A nanobody against TsaE, change by change

The starting design is a nanobody (VHH) that sits across the helices and neighbouring loops on one face of TsaE, a tRNA threonylcarbamoyladenosine biosynthesis protein from Flavobacteriaceae. All structures and effects of sequence changes described here are computed, not measured.

Target sequence: MELIYTEKELQKTANAILAEFSTNIFAFYAPMGAGKTTLIKALVKELGAVDEVSSPTFGLVNEYADTHGNPIAYHFDFYRLKDEMEALDFGLEDYFNVDAYIFMEWPEKIPSLLPDNVIAIKIEILDTTTRKISMV

Starting nanobody: QVQLVESGGGLVQAGGSLRLSCAASGSTRSFVKSGWYRQAPGKERELVAAILLGTGSTYYADSVKGRFTISRDNAKNTVYLQMNSLKPEDTAVYYCAADDLKLKKFYWGQGTQVTVSS

Here is the predicted structure of the unmutated complex.
């Protein structure tokens, strides 16, 4: 699967990603400034998140909930992660088993902890407003 | 245990309409997505339409956009596919599907045949 999108197509692209894949665990490989966080926010909006609900435990994860307060997604940003032991210490592997979507930025910081069923998505910068996603 | 049962398939002339139904039995509380797939003989199974159950947002393949409409009735645990302006190229077995986030399982129905004659 390959998609090329602009900023105006961000929400439509998020919809297509969620429609296409039957897994809930996504890892985004992209350079700094590629729009990983912006795409993840569009994905959680498409899932029905009303607002960011919580202060992240340990500053590495944001929790999103639906209108009933049920968690529907977790957004991890591993950019500042020291090593994989820090991820184990905050219980990363337990999050892979919850009833929610998992979106990870900088998954190359935890290569040995990624589950087998992860969907790896690459984001390429084509120009100032245009991105390309593809499966790794 | 969840079962998906399709109905509404059949033979129709080109330009005609059909409405497919997918009734779910069992626990559906952890479904996050329902959709319709189709498989023509000798072709790969393809996604036709999906509905995200949290928001009601819909997705359509380009080949059916503007002709097909996915909808749901939460009270009946039923998802519909309204198919208008049918073409011979729409001839396939249509499968209902649902994604259960809690069980990490993707459910399939047994399929219903749609045949569009020219």
């Amino acid at each position: 699967m390959e998609l090329i999108y602009t900023e105006k197509e961000l929400q439509k692209t998020a919809n297509a990603i969620l429609a296409e894949f039957s897994t809930n665990i996504f890892a985004f490989y992209a350079p700094m400034g590629a729009g990983k966080t912006t795409l993840i926010k569009a994905l959680v909006k498409e899932l029905g998140a009303v607002d960011e609900v919580s202060s992240p435990t340990f500053g590495l994860v944001n929790e999103y909930a639906d209108t009933h307060g049920n968690p529907i997604a977790y957004h991890f940003d591993f950019y500042r992660l020291k090593d994989e032991m820090e991820a184990l210490d905050f219980g990363l592997e337990d999050y892979f088993n919850v009833d929610a979507y998992i979106f990870m930025e900088w998954p190359e910081k935890i290569p040995s902890l990624l589950p087998d069923n992860v969907i790896a998505i690459k984001i390429e910068i084509l120009d100032t407003t245009t991105r390309k996603i593809s499966m790794v | 245990q969840v079962q998906l049962v399709e109905s509404g398939g059949g033979l129709v002339q080109a330009g005609g309409s059909l409405r497919l139904s997918c009734a779910a039995s069992g626990s559906t509380r952890s479904f996050v997505k329902s959709g319709w797939y189709r498989q023509a003989p000798g072709k790969e199974r393809e996604l036709v339409a999906a509905i995200l159950l949290g928001t009601g947002s819909t997705y359509y393949a380009d080949s059916v956009k503007g002709r097909f409409t996915i909808s749901r009735d939460n009270a009946k645990n039923t998802v519909y596919l309204q198919m208008n302006s049918l073409k011979p190229e729409d001839t396939a077995v249509y499968y209902c599907a649902a994604d259960d986030l809690k069980l990490k399982k993707f459910y399939w129905g047994q399929g219903t045949q749609v045949t569009v004659s020219s």

Numbering runs sequentially along each chain and follows no antibody scheme. In CDR1, binder K33 hydrogen-bonds to the backbone of target L18, A19 and F21, while binder V32 rests against target Y101. CDR2 lies over target A16, L18, A19 and E46, and CDR3 covers the target loops around S22 and D99. Each design is made from the best so far, called the parent sequence.

The first design makes the CDR2 change L52->Y, replacing a leucine that rests against target L18 and E46. It is predicted to bind much more weakly. The complex has no reliable modelled arrangement, so new contacts cannot be read, but a rigid aromatic ring may fit poorly against these helices.

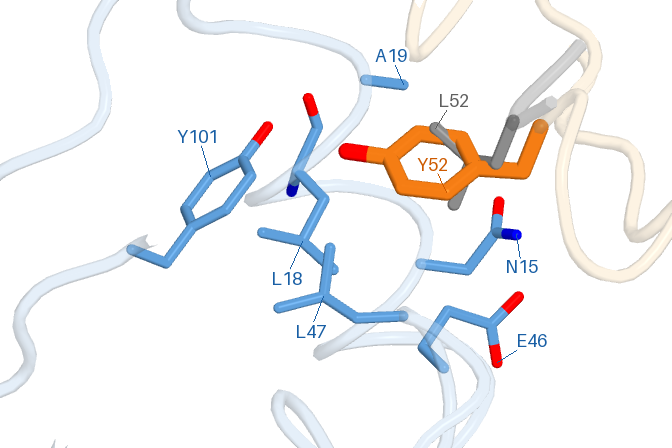
Binder L52->Y near target L18, E46 and L47, with the old side chain in gray, the new one in orange and target residues in blue. Throughout, dashed lines are the polar contacts of just the one model drawn; the text counts only contacts that most of the models share.

L52->H puts histidine in place of the same leucine beside target L18 and E46. Predicted binding is far weaker than for the parent sequence, and the nanobody's placement is again uncertain. A smaller, more polar ring does not help, which suggests that shape is part of the problem.

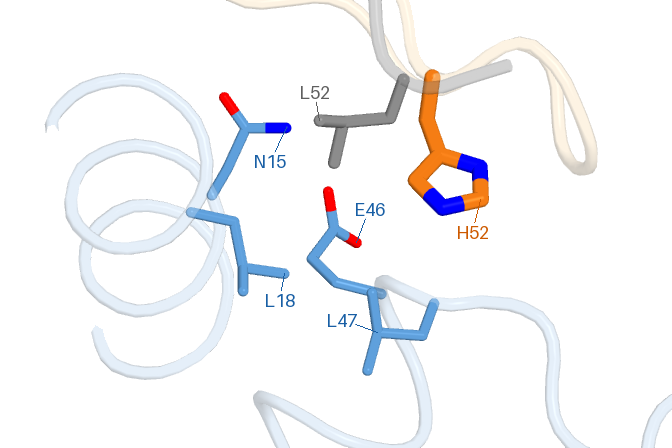
Binder L52->H with target N15, L18, E46 and L47.

Y59->L replaces the CDR2 tyrosine lying over target A16 and A19. This design is also expected to bind much more weakly, with no dependable picture of its interface. Alanines leave a helix surface fairly flat, and a branched leucine may cover it less well than a broad ring.

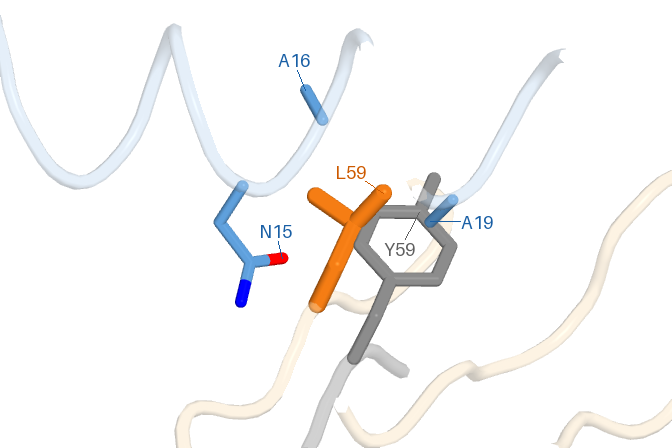
Binder Y59->L beside target N15, A16 and A19.

In CDR3, F106->N exchanges a phenylalanine that leans on target S22 for a small amide. The design is predicted to bind more tightly and becomes the parent sequence. The asparagine only grazes target S22, but binder D99 gains a hydrogen bond to that serine. A smaller polar neighbour plausibly leaves the serine hydroxyl freer to find a partner.

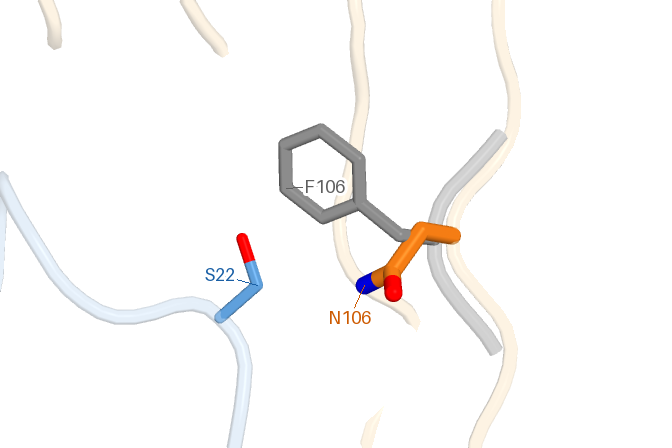
Binder F106->N next to target S22.

Y59->N puts a short polar side chain where the tyrosine covers target A16 and A19. Weaker binding is predicted, so the tyrosine stays. The asparagine still meets target A19 and hydrogen-bonds to target N15, but the contact with target A16 is gone. The new bond apparently does not repay the lost cover.

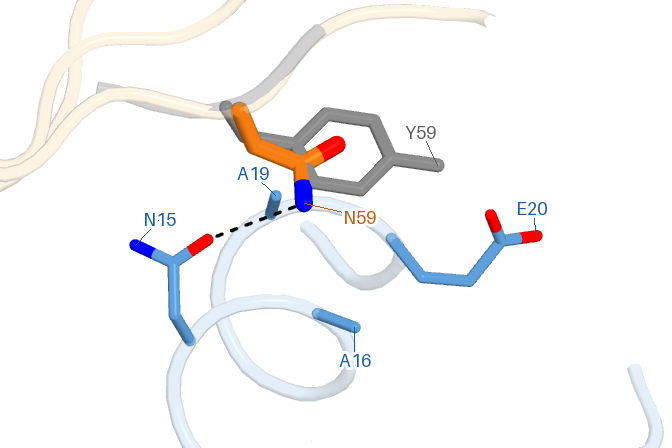
Binder Y59->N with target N15, A16, A19 and E20.

D99->Y replaces the binder's CDR3 aspartate, which touches and hydrogen-bonds to target S22. The result is predicted to bind more tightly, and the change is carried forward alongside N106. The tyrosine lies along target S22 and T23 and hydrogen-bonds to the backbone and side chain of target N24. Elsewhere, binder K33 gains a hydrogen bond to target S22, and binder K104 settles against target N24 and forms a salt bridge with target D99. The ring probably helps by covering more of the loop, and removing a negative charge may also free the nearby lysines to engage the target.

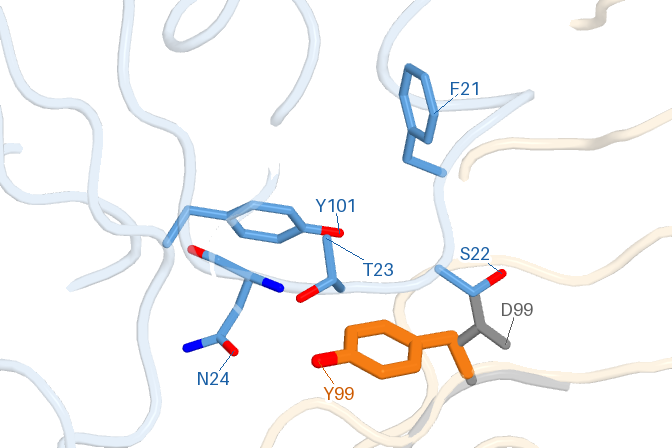
Binder D99->Y with target S22, T23, N24 and Y101.

L52->I/G54->A alters CDR2 at the leucine that contacts target L18 and E46 and at a glycine that just brushes target L47. Predicted binding is tighter, and both changes join the parent sequence. The isoleucine makes only glancing contact with target N15, L18 and E46, as does the alanine with target L47 and G48. Binder K33 no longer rests on target A19, and binder Y99 loses its bond to the side chain of target N24. These contacts do not explain the gain, and neither change can be credited alone.

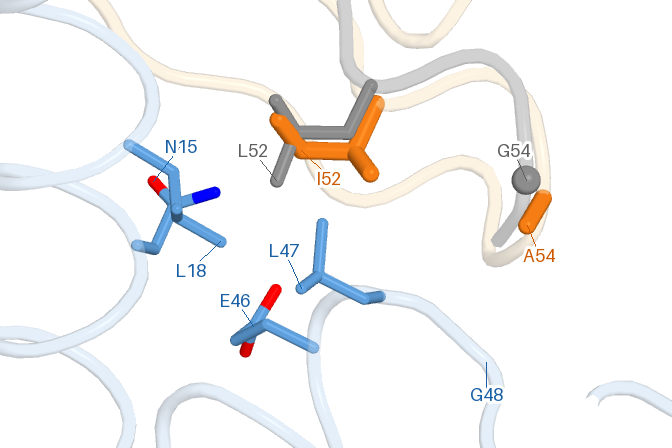
Binder L52->I/G54->A with target N15, L18, E46, L47 and G48.

S57->E replaces a CDR2 serine that hydrogen-bonds to target E46. The design is predicted to bind more weakly. The glutamate still touches target E46, but a hydrogen bond has given way to neighbouring negative charges, and their repulsion is the likely cost.

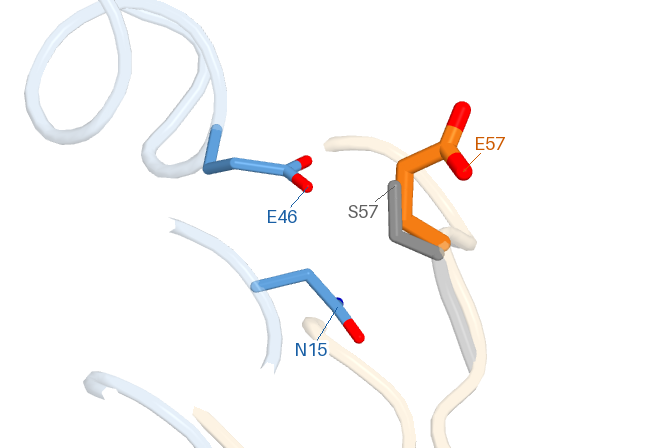
Binder S57->E beside target N15 and E46.

K102->R/K105->V changes two CDR3 lysines, the first lying against target D99 and the second lacking any consistent target contact. Predicted binding is about the same, and the parent sequence is kept. Arginine meets target D99 much as lysine does, and valine likewise finds no lasting partner. That fits a swap that conserves charge paired with one outside the interface.

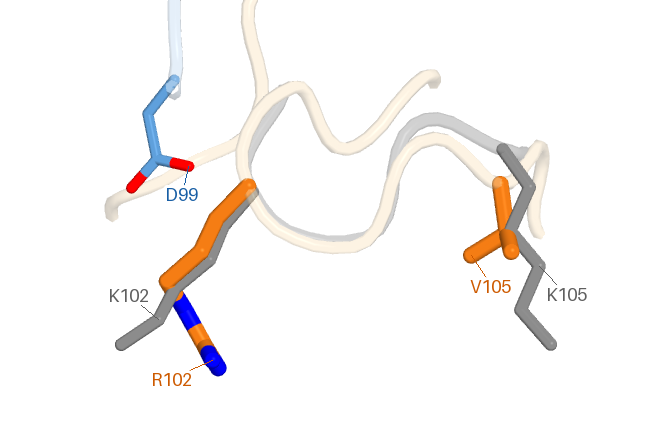
Binder K102->R/K105->V with target D99.

K33->W replaces the CDR1 lysine that hydrogen-bonds to target S22 and to the backbone of target L18, A19 and F21. The prediction is for much weaker binding. Tryptophan lies against target L18 and A19 but keeps only the backbone bond to L18. Binder Y37, I52 and S57 pick up contacts at target A19 or N15, while binder A50 and Y59 come off target A19 and binder K102 leaves target D99. A bulky indole with a lone NH probably cannot replace an ammonium group that bonds in several directions.

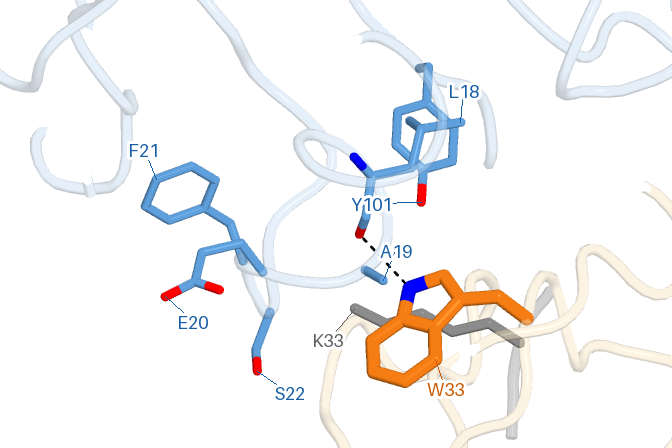
Binder K33->W with target L18, A19, F21 and S22.

Y99->T shortens the binder residue that lies along target S22 and T23 and bonds to the backbone of target N24. This design is expected to bind more weakly. Threonine reaches only target S22, and binder N106 loses the hydrogen bond it makes to that serine in the parent sequence. Binder K33 gains contact with target L18 and A19, and binder I52 with target L18, seemingly too little to make up for the ring.

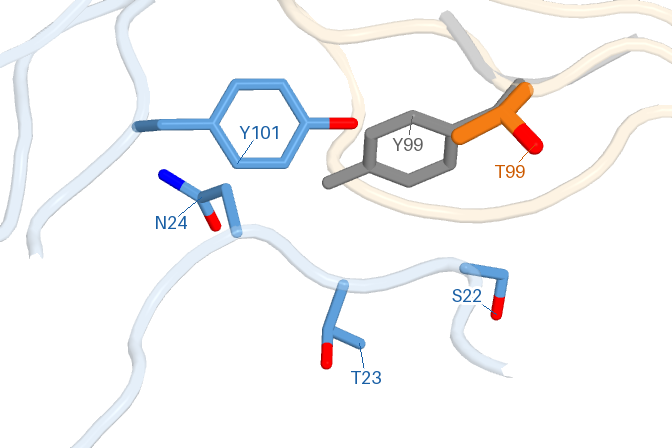
Binder Y99->T with target S22, T23, N24 and Y101.

N106->G removes the binder side chain that hydrogen-bonds to target S22. Binding is predicted to be far weaker. Glycine only skims target F21, and binder K33 trades its backbone bonds at target A19 and F21 for bonds to target Y101 and the backbone of target E20. Binder Y59 also loses target A19. The asparagine may hold the surrounding polar network in register, and glycine may loosen CDR3 as well.

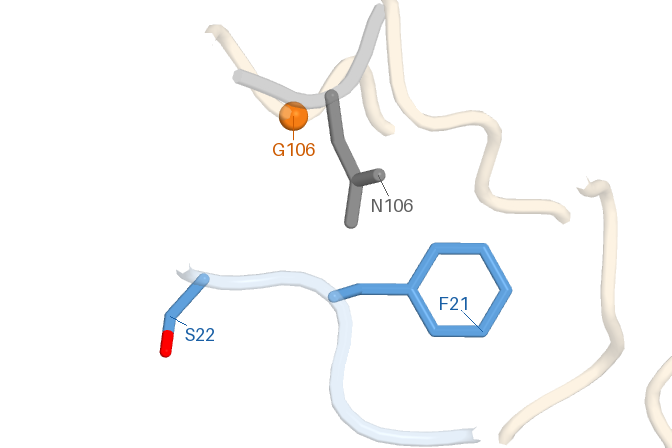
Binder N106->G near target F21 and S22.

I52->R puts a long, positive side chain where isoleucine lightly touches target N15, L18 and E46. It is predicted to bind more weakly than the parent sequence. Yet arginine contacts target L18 and L47, hydrogen-bonds to target N15 and the E46 backbone, and forms a salt bridge with target E46, while further hydrogen bonds appear elsewhere. Against this, binder T55 loses its bond to the target E46 backbone, and binder A50 loses target A19. The contacts do not readily explain the result, though those losses and the cost of partly burying a charge may contribute.

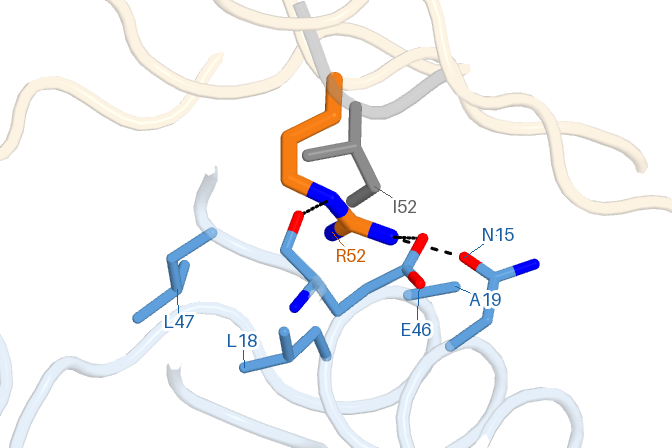
Binder I52->R with target N15, L18, E46 and L47.

S57->A/Y99->F removes the binder hydroxyls at positions that hydrogen-bond to target E46 and the target N24 backbone, respectively. Predicted binding is essentially unchanged, and neither change is kept. Alanine just brushes target N15 and E46, while binder I52 closes against that glutamate. Phenylalanine still covers target S22 and T23 and also meets target Y101. This suggests that the ring at binder position 99 matters more than its hydroxyl, although the two changes could be offsetting each other.

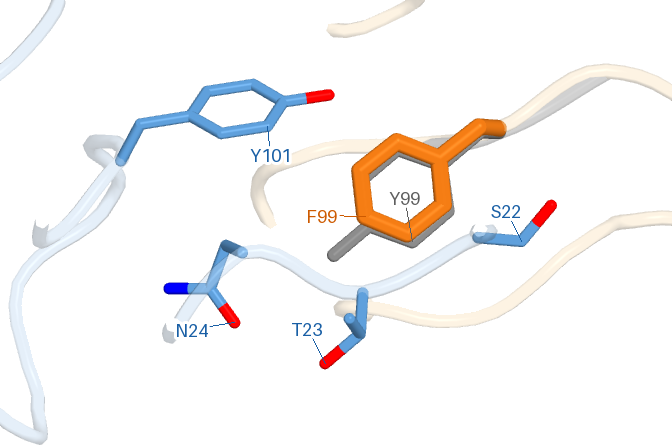
Binder Y99->F with target S22, T23, N24 and Y101.

K33->V puts a short hydrophobic residue in place of the lysine bonded to target S22 and the backbone of target L18, A19 and F21. The design is predicted to bind much more weakly. Valine makes none of those bonds and scarcely reaches target L18, A19 and Y101. Together with the tryptophan result, this points to a need for lysine's reach and charged tip, which suit the exposed carbonyls at the end of a helix.

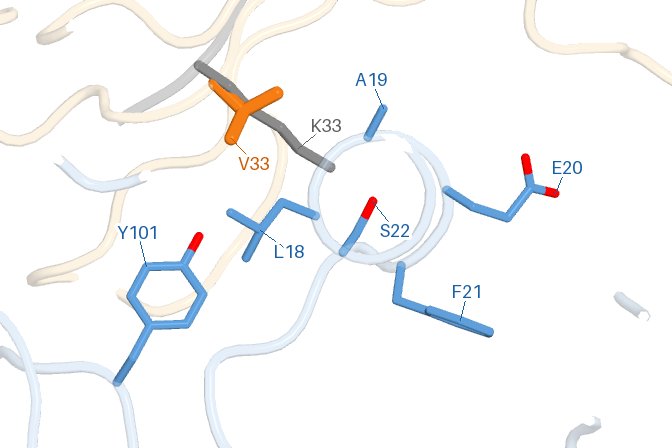
Binder K33->V with target L18, A19, F21, S22 and Y101.

Y59->W enlarges the binder ring over target A16 and A19. The design is expected to bind about as tightly as the parent sequence, which stays in place. Tryptophan covers the same alanines, binder I52 gains contact with target L18, and the backbone of binder T58 bonds to target N15. Unlike leucine or asparagine, either large aromatic seems broad enough for this patch.

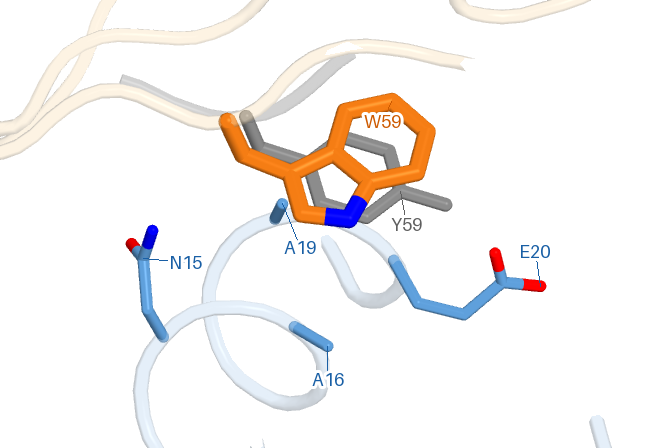
Binder Y59->W with target N15, A16, A19 and E20.

L101->F replaces the CDR3 leucine nestled among target N24, D99, A100 and Y101. Much weaker binding is predicted. Phenylalanine keeps contact with target D99 and A100 but loses target N24 and Y101. Binder K104 gives up its salt bridge with target D99 and gains a bond to the backbone of target F96. The ring probably cannot settle into the hollow that leucine fills, and so shifts the loop.

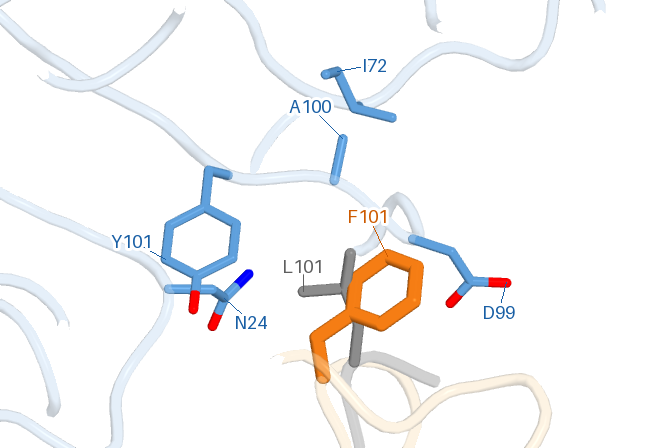
Binder L101->F with target N24, I72, D99, A100 and Y101.

Y99->D restores the binder's original aspartate where tyrosine spans target S22 to N24. It is predicted to bind more weakly. Aspartate touches and hydrogen-bonds to target S22 alone, binder N106 loses its bond to that serine, and the salt bridge from binder K104 to target D99 disappears. This mirrors the earlier gain and suggests that the tyrosine's reach still matters with the altered CDR2.

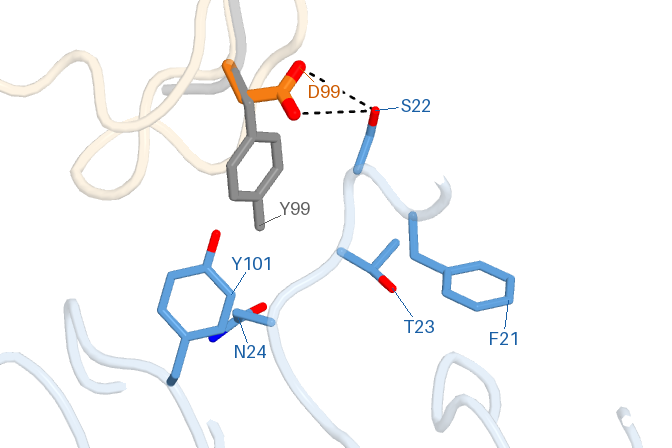
Binder Y99->D with target S22, T23, N24 and Y101.

The best design overall carries L52->I/G54->A/D99->Y/F106->N. It is predicted to bind much more tightly than the starting design, and its interface is modelled with confidence.

Final nanobody: QVQLVESGGGLVQAGGSLRLSCAASGSTRSFVKSGWYRQAPGKERELVAAIILATGSTYYADSVKGRFTISRDNAKNTVYLQMNSLKPEDTAVYYCAAYDLKLKKNYWGQGTQVTVSS

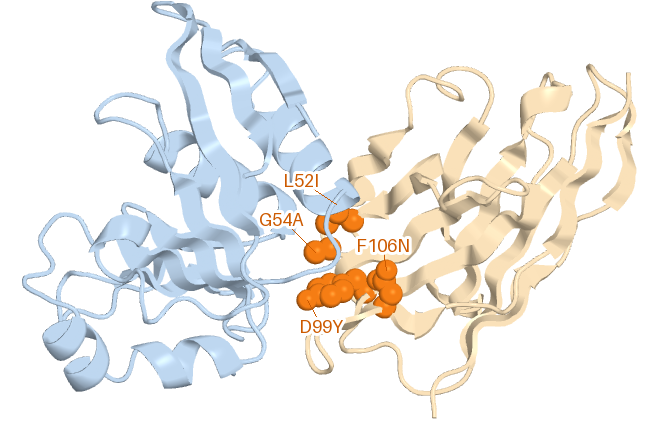
The whole final complex, with the target in pale blue, the binder in pale orange and the side chains that differ from the start as orange spheres.

The predictions favor a binder that closely engages the target's helix end and loop from L18 to N24. That means lysine at binder position 33 to bond to the backbone, a small polar side chain such as asparagine at 106 beside target S22, and an aromatic ring at 99 along the loop. On either side, they favor a broad aromatic at binder position 59 over target A16 and A19, and leucine at 101 between target N24 and Y101, with binder K104 able to reach target D99. Binder position 52 does best with a medium aliphatic side chain, in particular isoleucine paired with alanine at 54.

In the binder, the predictions argue against rings at 52 or 101, arginine at 52, hydrophobic replacements at 33, smaller nonaromatic residues at 59 or 99, glycine at 106, and a negative charge at 57 facing target E46. Extra hydrogen bonds or a new salt bridge do not by themselves ensure tighter predicted binding, especially when existing contacts are lost in exchange.